Mutating an antibody against bacterial ribosomal protein bS6

A tryptophan on a strand of bS6, a protein of the bacterial small ribosomal subunit, marked the site facing this antibody Fv. Nearby lay a largely hydrophobic sheet surface and a loop rich in arginine and lysine. Every structure and effect on binding described here was computed, not measured.

Target: MIIERRCRMHKYEAMVIVKPDLSDEDKKILFKQIDDAIVKNGGQITQSGVWAERRKLYFPIKKFMEGIYYLSAFTAPAAAVKEVRSIFRINENILRVLFTRMDN

Starting antibody: VH: EVQLVQSGAEVKKPGSSVKVSCKASGYTFGFSFWNWVRQAPGQGLEWMGEISAGLGILFYAQKFQGRVTITADKSTSTAYMELSSLRSEDTAVYYCARLHPSLGQGYSKFYWGQGTTVTVSS VL: DIQMTQSPSSLSASVGDRVTITCRISENVYKDLAWYQQKPGKAPKLLIYAADNLEDGVPSRFSGSGSGTDFTLTISSLQPEDFATYYCQHTYSSPSTFGQGTKLEIK

Numbering is sequential along each chain, and residues without a heavy-chain or light-chain label belong to the target. Each mutant was made from the running best and compared with it, and only improvements were carried forward.

1. Heavy-chain L55A and Y107V were combined with light-chain Y30W. The old residues had, respectively, contacted Met15 and Tyr69, grazed Trp51, and rested on Arg54 while hydrogen-bonding to Glu66. Predicted binding was essentially unchanged. The tryptophan preserved the tyrosine's contacts, and the alanine's loss of packing carried no evident net cost.

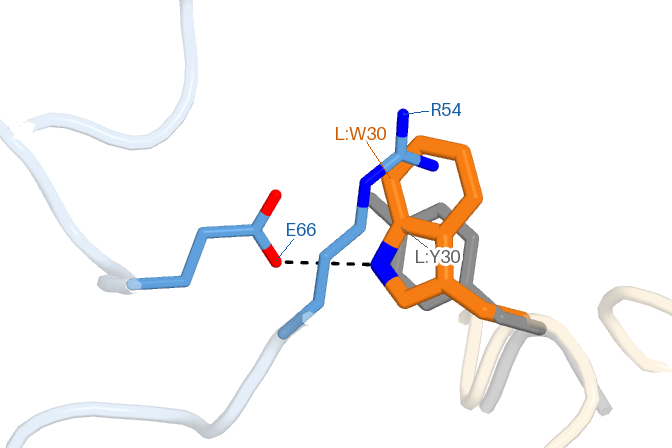
Light-chain Y30W beside Arg54 and Glu66, with the old side chain gray, the new one orange and target residues blue. Here and below, any dashes link polar atoms that lie close in one sampled model; the discussion ignores those that don't recur across predictions.

2. Light-chain Y92W, S93D and S94N altered a stretch that lay along Arg54, Arg55 and Lys56 and also reached Tyr58 and Glu66. The calculation disfavored this mutant. The aspartate formed a salt bridge with Lys56, but hydrogen bonds to Arg55, Tyr58, Glu66 and the Lys56 backbone disappeared, probably outweighing it.

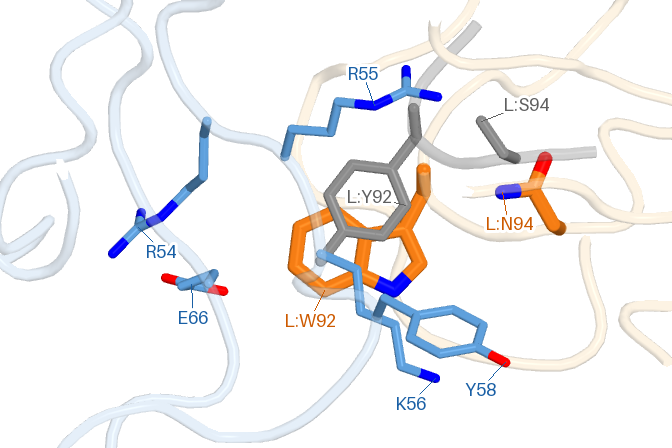
Light-chain Y92W and S94N with Arg54, Arg55, Lys56, Tyr58 and Glu66.

3. Heavy-chain F31I replaced a ring nestled among Glu13, Ala14, Met15, Leu71 and Leu98 to Thr100, while light-chain Y30D and Y92M removed tyrosines facing Arg54 and Glu66. The model made no real distinction. Contacts were lost at all three positions, but the antibody shifted and heavy-chain Glu50 gained a salt bridge with Arg55, perhaps compensating.

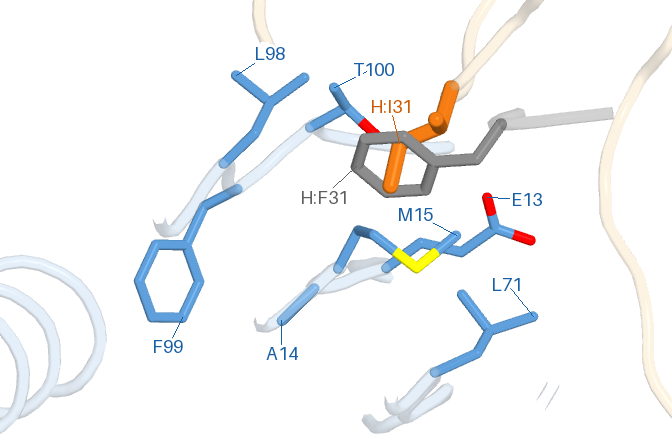
Heavy-chain F31I among Glu13, Met15, Leu71, Leu98 and their neighbors.

4. Heavy-chain I57T changed a residue that leaned against Tyr58. Predicted binding was stronger, and this became the running best. The smaller, more polar threonine made no lasting contact, while heavy-chain Phe33 gained packing against Trp51. The benefit may have been indirect, since the local contacts did not explain it.

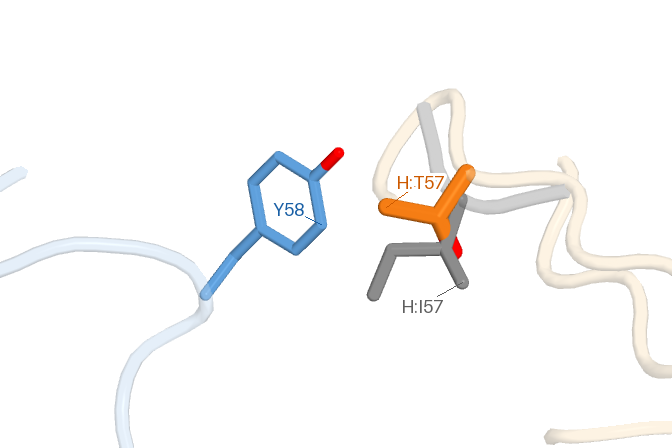
Heavy-chain I57T beside Tyr58.

5. Heavy-chain F29S removed a ring that touched Glu13, Gln47 and Leu71. The calculation was indifferent. Serine hydrogen-bonded to Glu13, apparently a fair exchange for the lost packing.

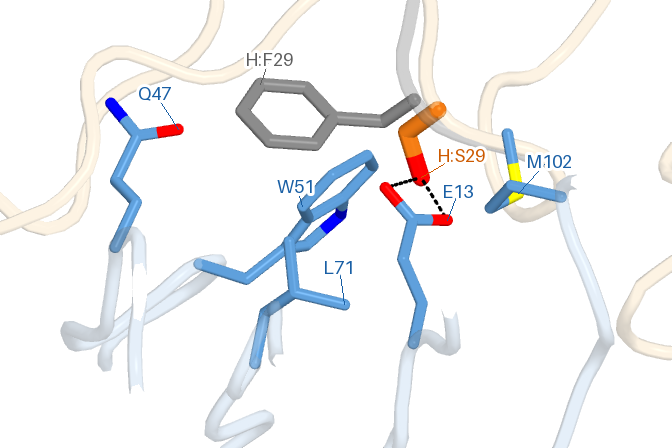
Heavy-chain F29S near Glu13, Gln47, Trp51, Leu71 and Met102.

6. Heavy-chain F33N and G106N accompanied light-chain Y92F. The phenylalanine had contacted Trp51 and Arg55, the glycine had skimmed Val50 to Glu53, and the tyrosine had hydrogen-bonded to Glu66 and the Lys56 backbone. This was a poorer predicted binder. The new light-chain ring kept the backbone bond but lacked a hydroxyl for Glu66. Heavy-chain Asn106 reached Val50, but heavy-chain Asn33 only brushed Arg55, so lost aromatic packing was a plausible cause.

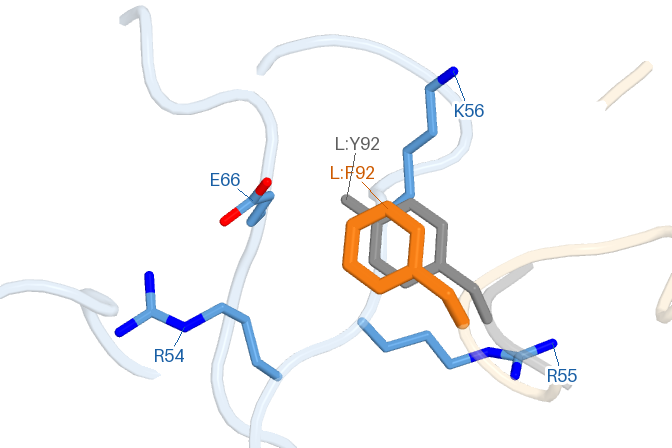
Light-chain Y92F with Arg54, Arg55, Lys56 and Glu66.

7. Heavy-chain L55F and Y107T were joined by light-chain Y92W. The leucine had only grazed Met15, Arg96 and Leu98, the heavy-chain tyrosine had brushed Trp51, and the light-chain tyrosine had lined the basic loop. The calculation favored the combination, making it the running best. Heavy-chain Phe55 settled against Met15, Tyr69 and Leu98, plausibly filling that hydrophobic patch better. Unlike in mutant 2, light-chain Trp92 kept the Lys56 backbone bond. No single mutation could be credited.

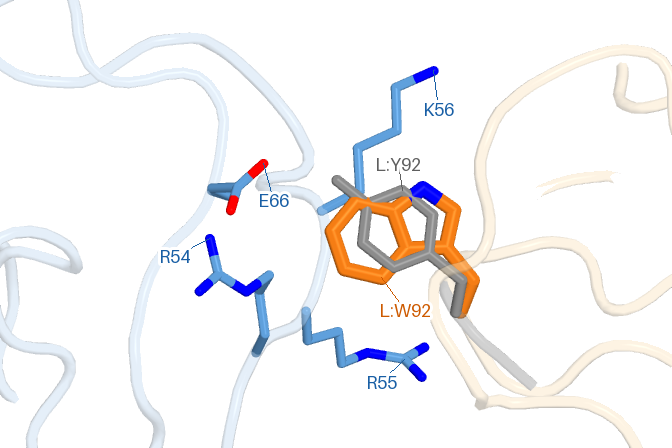
Light-chain Y92W against Arg54, Arg55, Lys56 and Glu66.

8. Heavy-chain F29S returned, with heavy-chain S108N and light-chain D32N. The phenylalanine had touched Glu13, Gln47, Trp51 and Leu71, the serine had no stable partner, and the aspartate had skimmed Arg54. By the model, this mutant was more likely to bind, and all three mutations were carried forward. Heavy-chain Ser29 bonded to Glu13, heavy-chain Asn108 lay against Trp51 and hydrogen-bonded to its backbone, and light-chain Asn32 bonded to the Arg54 backbone. Since F29S alone had been neutral, the asparagines, whose amides suit exposed backbone, were the likelier contributors.

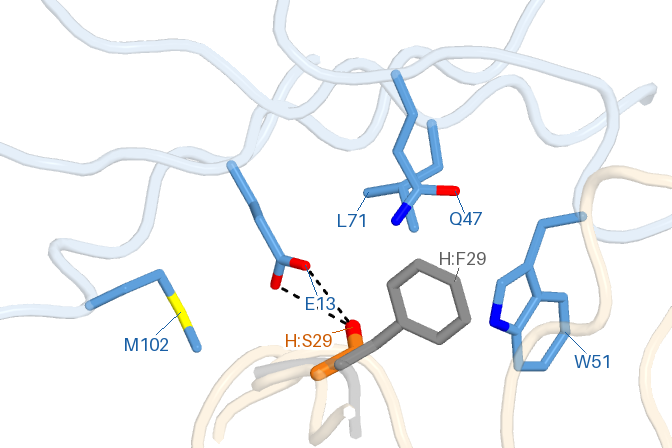
Heavy-chain F29S with Glu13, Gln47, Trp51, Leu71 and Met102.

9. Heavy-chain F31L and G106R came with light-chain N32I. The old residues had, respectively, covered the sheet around Met15, grazed Val50 and bonded to the Arg54 backbone. Predicted binding was much weaker. Leucine retained only Met15 and Thr100, arginine found no steady partner, and isoleucine touched Arg54 without hydrogen-bonding. Reduced packing and lost backbone bonds probably added up.

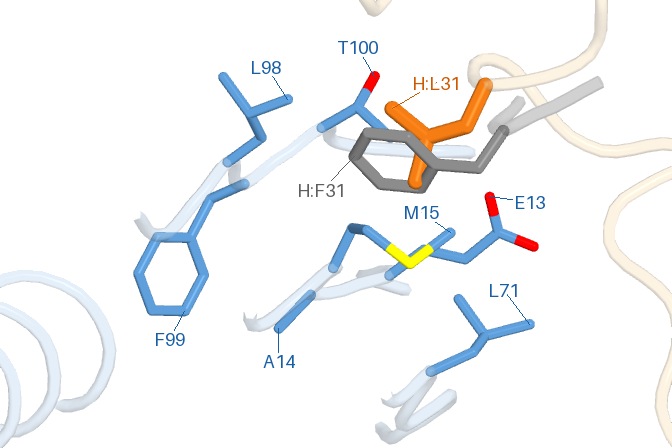
Heavy-chain F31L among Glu13, Met15, Leu71, Thr100 and their neighbors.

10. Light-chain Y30M, N32W and W92Y changed three residues around Arg54, the first also hydrogen-bonded to Glu66. The set was expected to hurt binding. The new tryptophan kept a bond to the Arg54 backbone, and the new tyrosine bonded to Glu66. However, the methionine scarcely reached Glu66, and neither it nor the tyrosine covered Arg54, which may explain the decline.

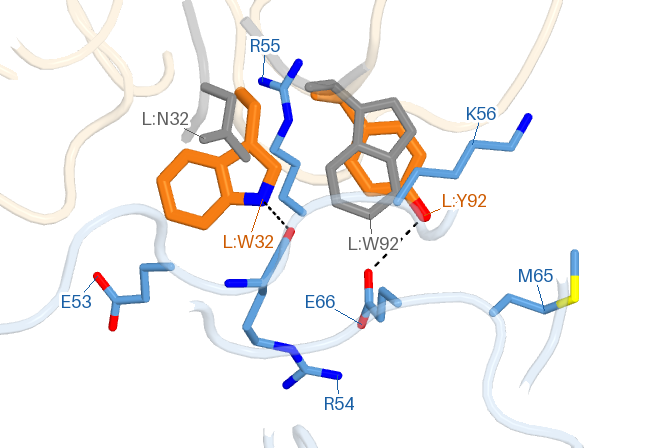
Light-chain W92Y and N32W near Glu53, Arg54, Lys56 and Glu66.

11. Heavy-chain T57I was tested with light-chain W92Y and S94P. The threonine had by now come to touch Tyr58, the tryptophan lined the basic loop, and the serine bonded to Arg55. The calculation strongly disfavored this mutant. Isoleucine and proline both contacted Tyr58, but proline could not replace the serine's hydrogen bond. Heavy-chain backbone bonds to Val50 and Trp51 also vanished, suggesting a disturbance across the interface.

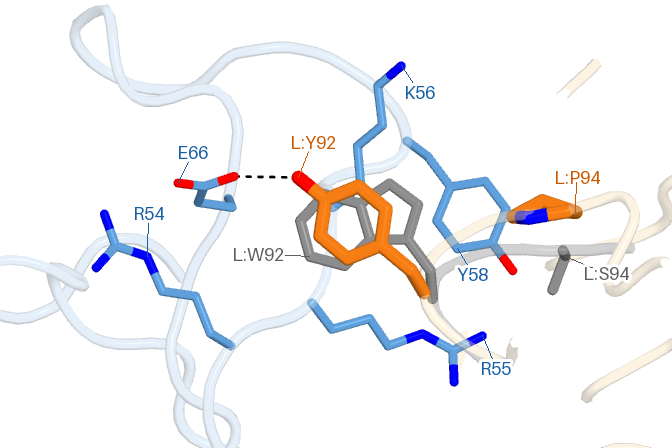
Light-chain W92Y and S94P with Arg54, Arg55, Lys56, Tyr58 and Glu66.

12. Light-chain W92F shrank the ring lying against Arg54, Arg55, Lys56 and Glu66. Predicted binding held level. Phenylalanine kept those contacts and the Lys56 backbone bond, so the larger ring appeared unnecessary.

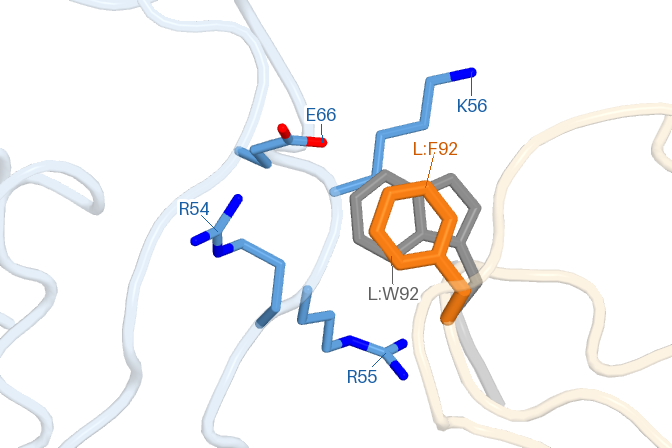
Light-chain W92F beside Arg54, Arg55, Lys56 and Glu66.

13. Heavy-chain T107L and N108Q altered residues bonded to the backbones of Val50 and Trp51, and light-chain S94P replaced the serine bonded to Arg55. The result was less likely to bind, by the model. All three positions lost their hydrogen bonds, although neighboring heavy-chain glycines picked up Val50. Glutamine still touched Trp51, but its extra length may have misplaced the amide.

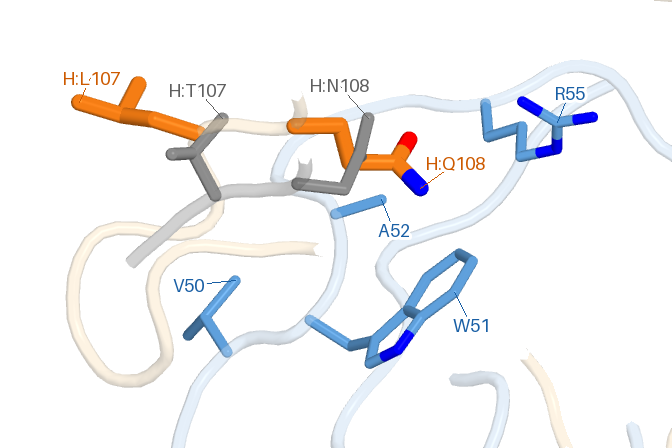
Heavy-chain N108Q and T107L near Val50, Trp51, Ala52 and Arg55.

14. Heavy-chain S29F and T107Y and light-chain W92Y restored starting residues at positions bonded to Glu13, Val50 and Lys56, respectively. This was a far poorer predicted binder. Phenylalanine regained packing and the light-chain tyrosine bonded to Glu66, but heavy-chain Tyr107 and Asn108 lost their backbone pairing with Val50 and Trp51. The bulky heavy-chain tyrosine may have disrupted that arrangement.

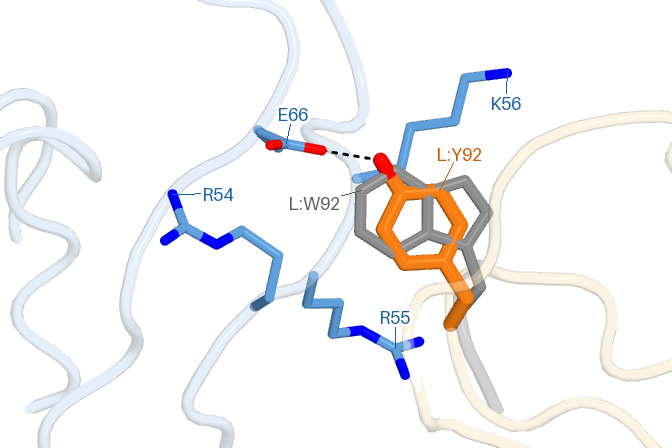
Light-chain W92Y with Arg54, Arg55, Lys56 and Glu66.

15. Heavy-chain L99F, G106N and T107Y changed a leucine that grazed Trp51 and Arg55, a glycine that skimmed Val50, and the threonine paired with the Val50 backbone. Predicted binding weakened. Only the tyrosine made steady contact, against Trp51, and heavy-chain Asn108 lost its bonds to that residue's backbone. Added bulk again seemed a poor substitute for backbone pairing.

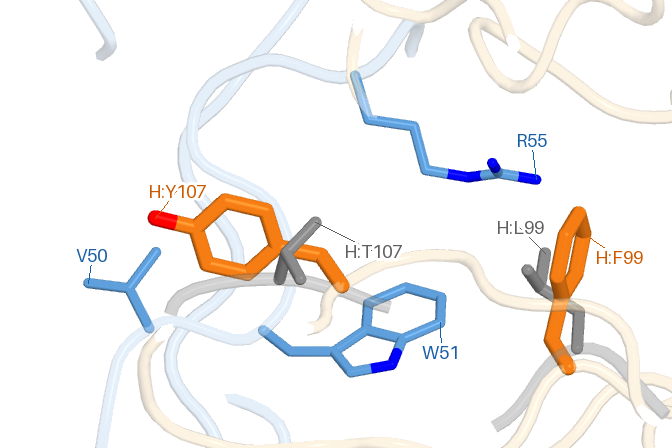
Heavy-chain T107Y and L99F near Val50, Trp51 and Arg55.

16. Heavy-chain G30R and F31I were combined with light-chain N32L. The glycine's backbone had bonded to Glu13, the phenylalanine had covered the sheet, and the asparagine had bonded to the Arg54 backbone. These mutations were expected to hurt considerably. Arginine gained hydrogen bonds to Arg101 and Asn104, but heavy-chain Lys74 lost its own to Arg101. Isoleucine covered less of the sheet, and leucine could not bond to Arg54. Because F31I had been tolerated in the shifted mutant 3, it could not be blamed alone.

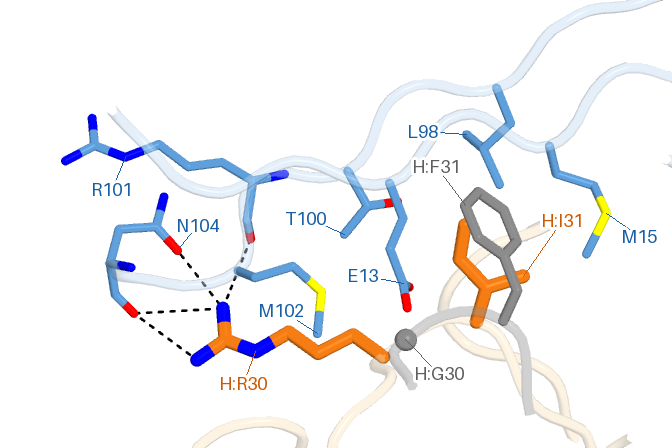
Heavy-chain F31I and G30R near Glu13, Met15, Thr100, Arg101 and Asn104.

Mutant 8 was the best overall, a far better predicted binder than the start, with a confidently modelled interface. It carried heavy-chain F29S, L55F, I57T, Y107T and S108N, and light-chain D32N and Y92W.

Final antibody: VH: EVQLVQSGAEVKKPGSSVKVSCKASGYTSGFSFWNWVRQAPGQGLEWMGEISAGFGTLFYAQKFQGRVTITADKSTSTAYMELSSLRSEDTAVYYCARLHPSLGQGTNKFYWGQGTTVTVSS VL: DIQMTQSPSSLSASVGDRVTITCRISENVYKNLAWYQQKPGKAPKLLIYAADNLEDGVPSRFSGSGSGTDFTLTISSLQPEDFATYYCQHTWSSPSTFGQGTKLEIK

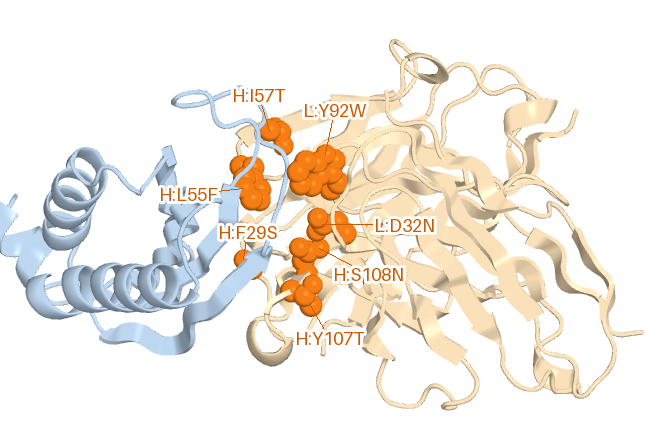
The final complex, with the target pale blue, the antibody pale orange and side chains differing from the start as orange spheres.

On the sheet around Met15 and Leu98, the predictions favored aromatic rings at heavy-chain positions 31 and 55, with heavy-chain Phe33 against Trp51 and Arg55. Along the backbone of Val50 and Trp51, they favored compact polar residues, heavy-chain Thr107 and Asn108. Threonine was preferred to isoleucine at heavy-chain position 57, while position 29 of that chain accepted serine or phenylalanine.

At the basic loop, they favored light-chain Asn32 for the Arg54 backbone, light-chain Ser94 for Arg55, and tryptophan or phenylalanine at light-chain position 92. They argued against replacing heavy-chain Gly106, restoring bulk at heavy-chain position 107 once the backbone pairing had formed, and trading hydrogen-bonding side chains for hydrophobic ones at light-chain positions 32 and 94. Most of these preferences came from combined mutations, so they apply more securely to the set than to any one residue.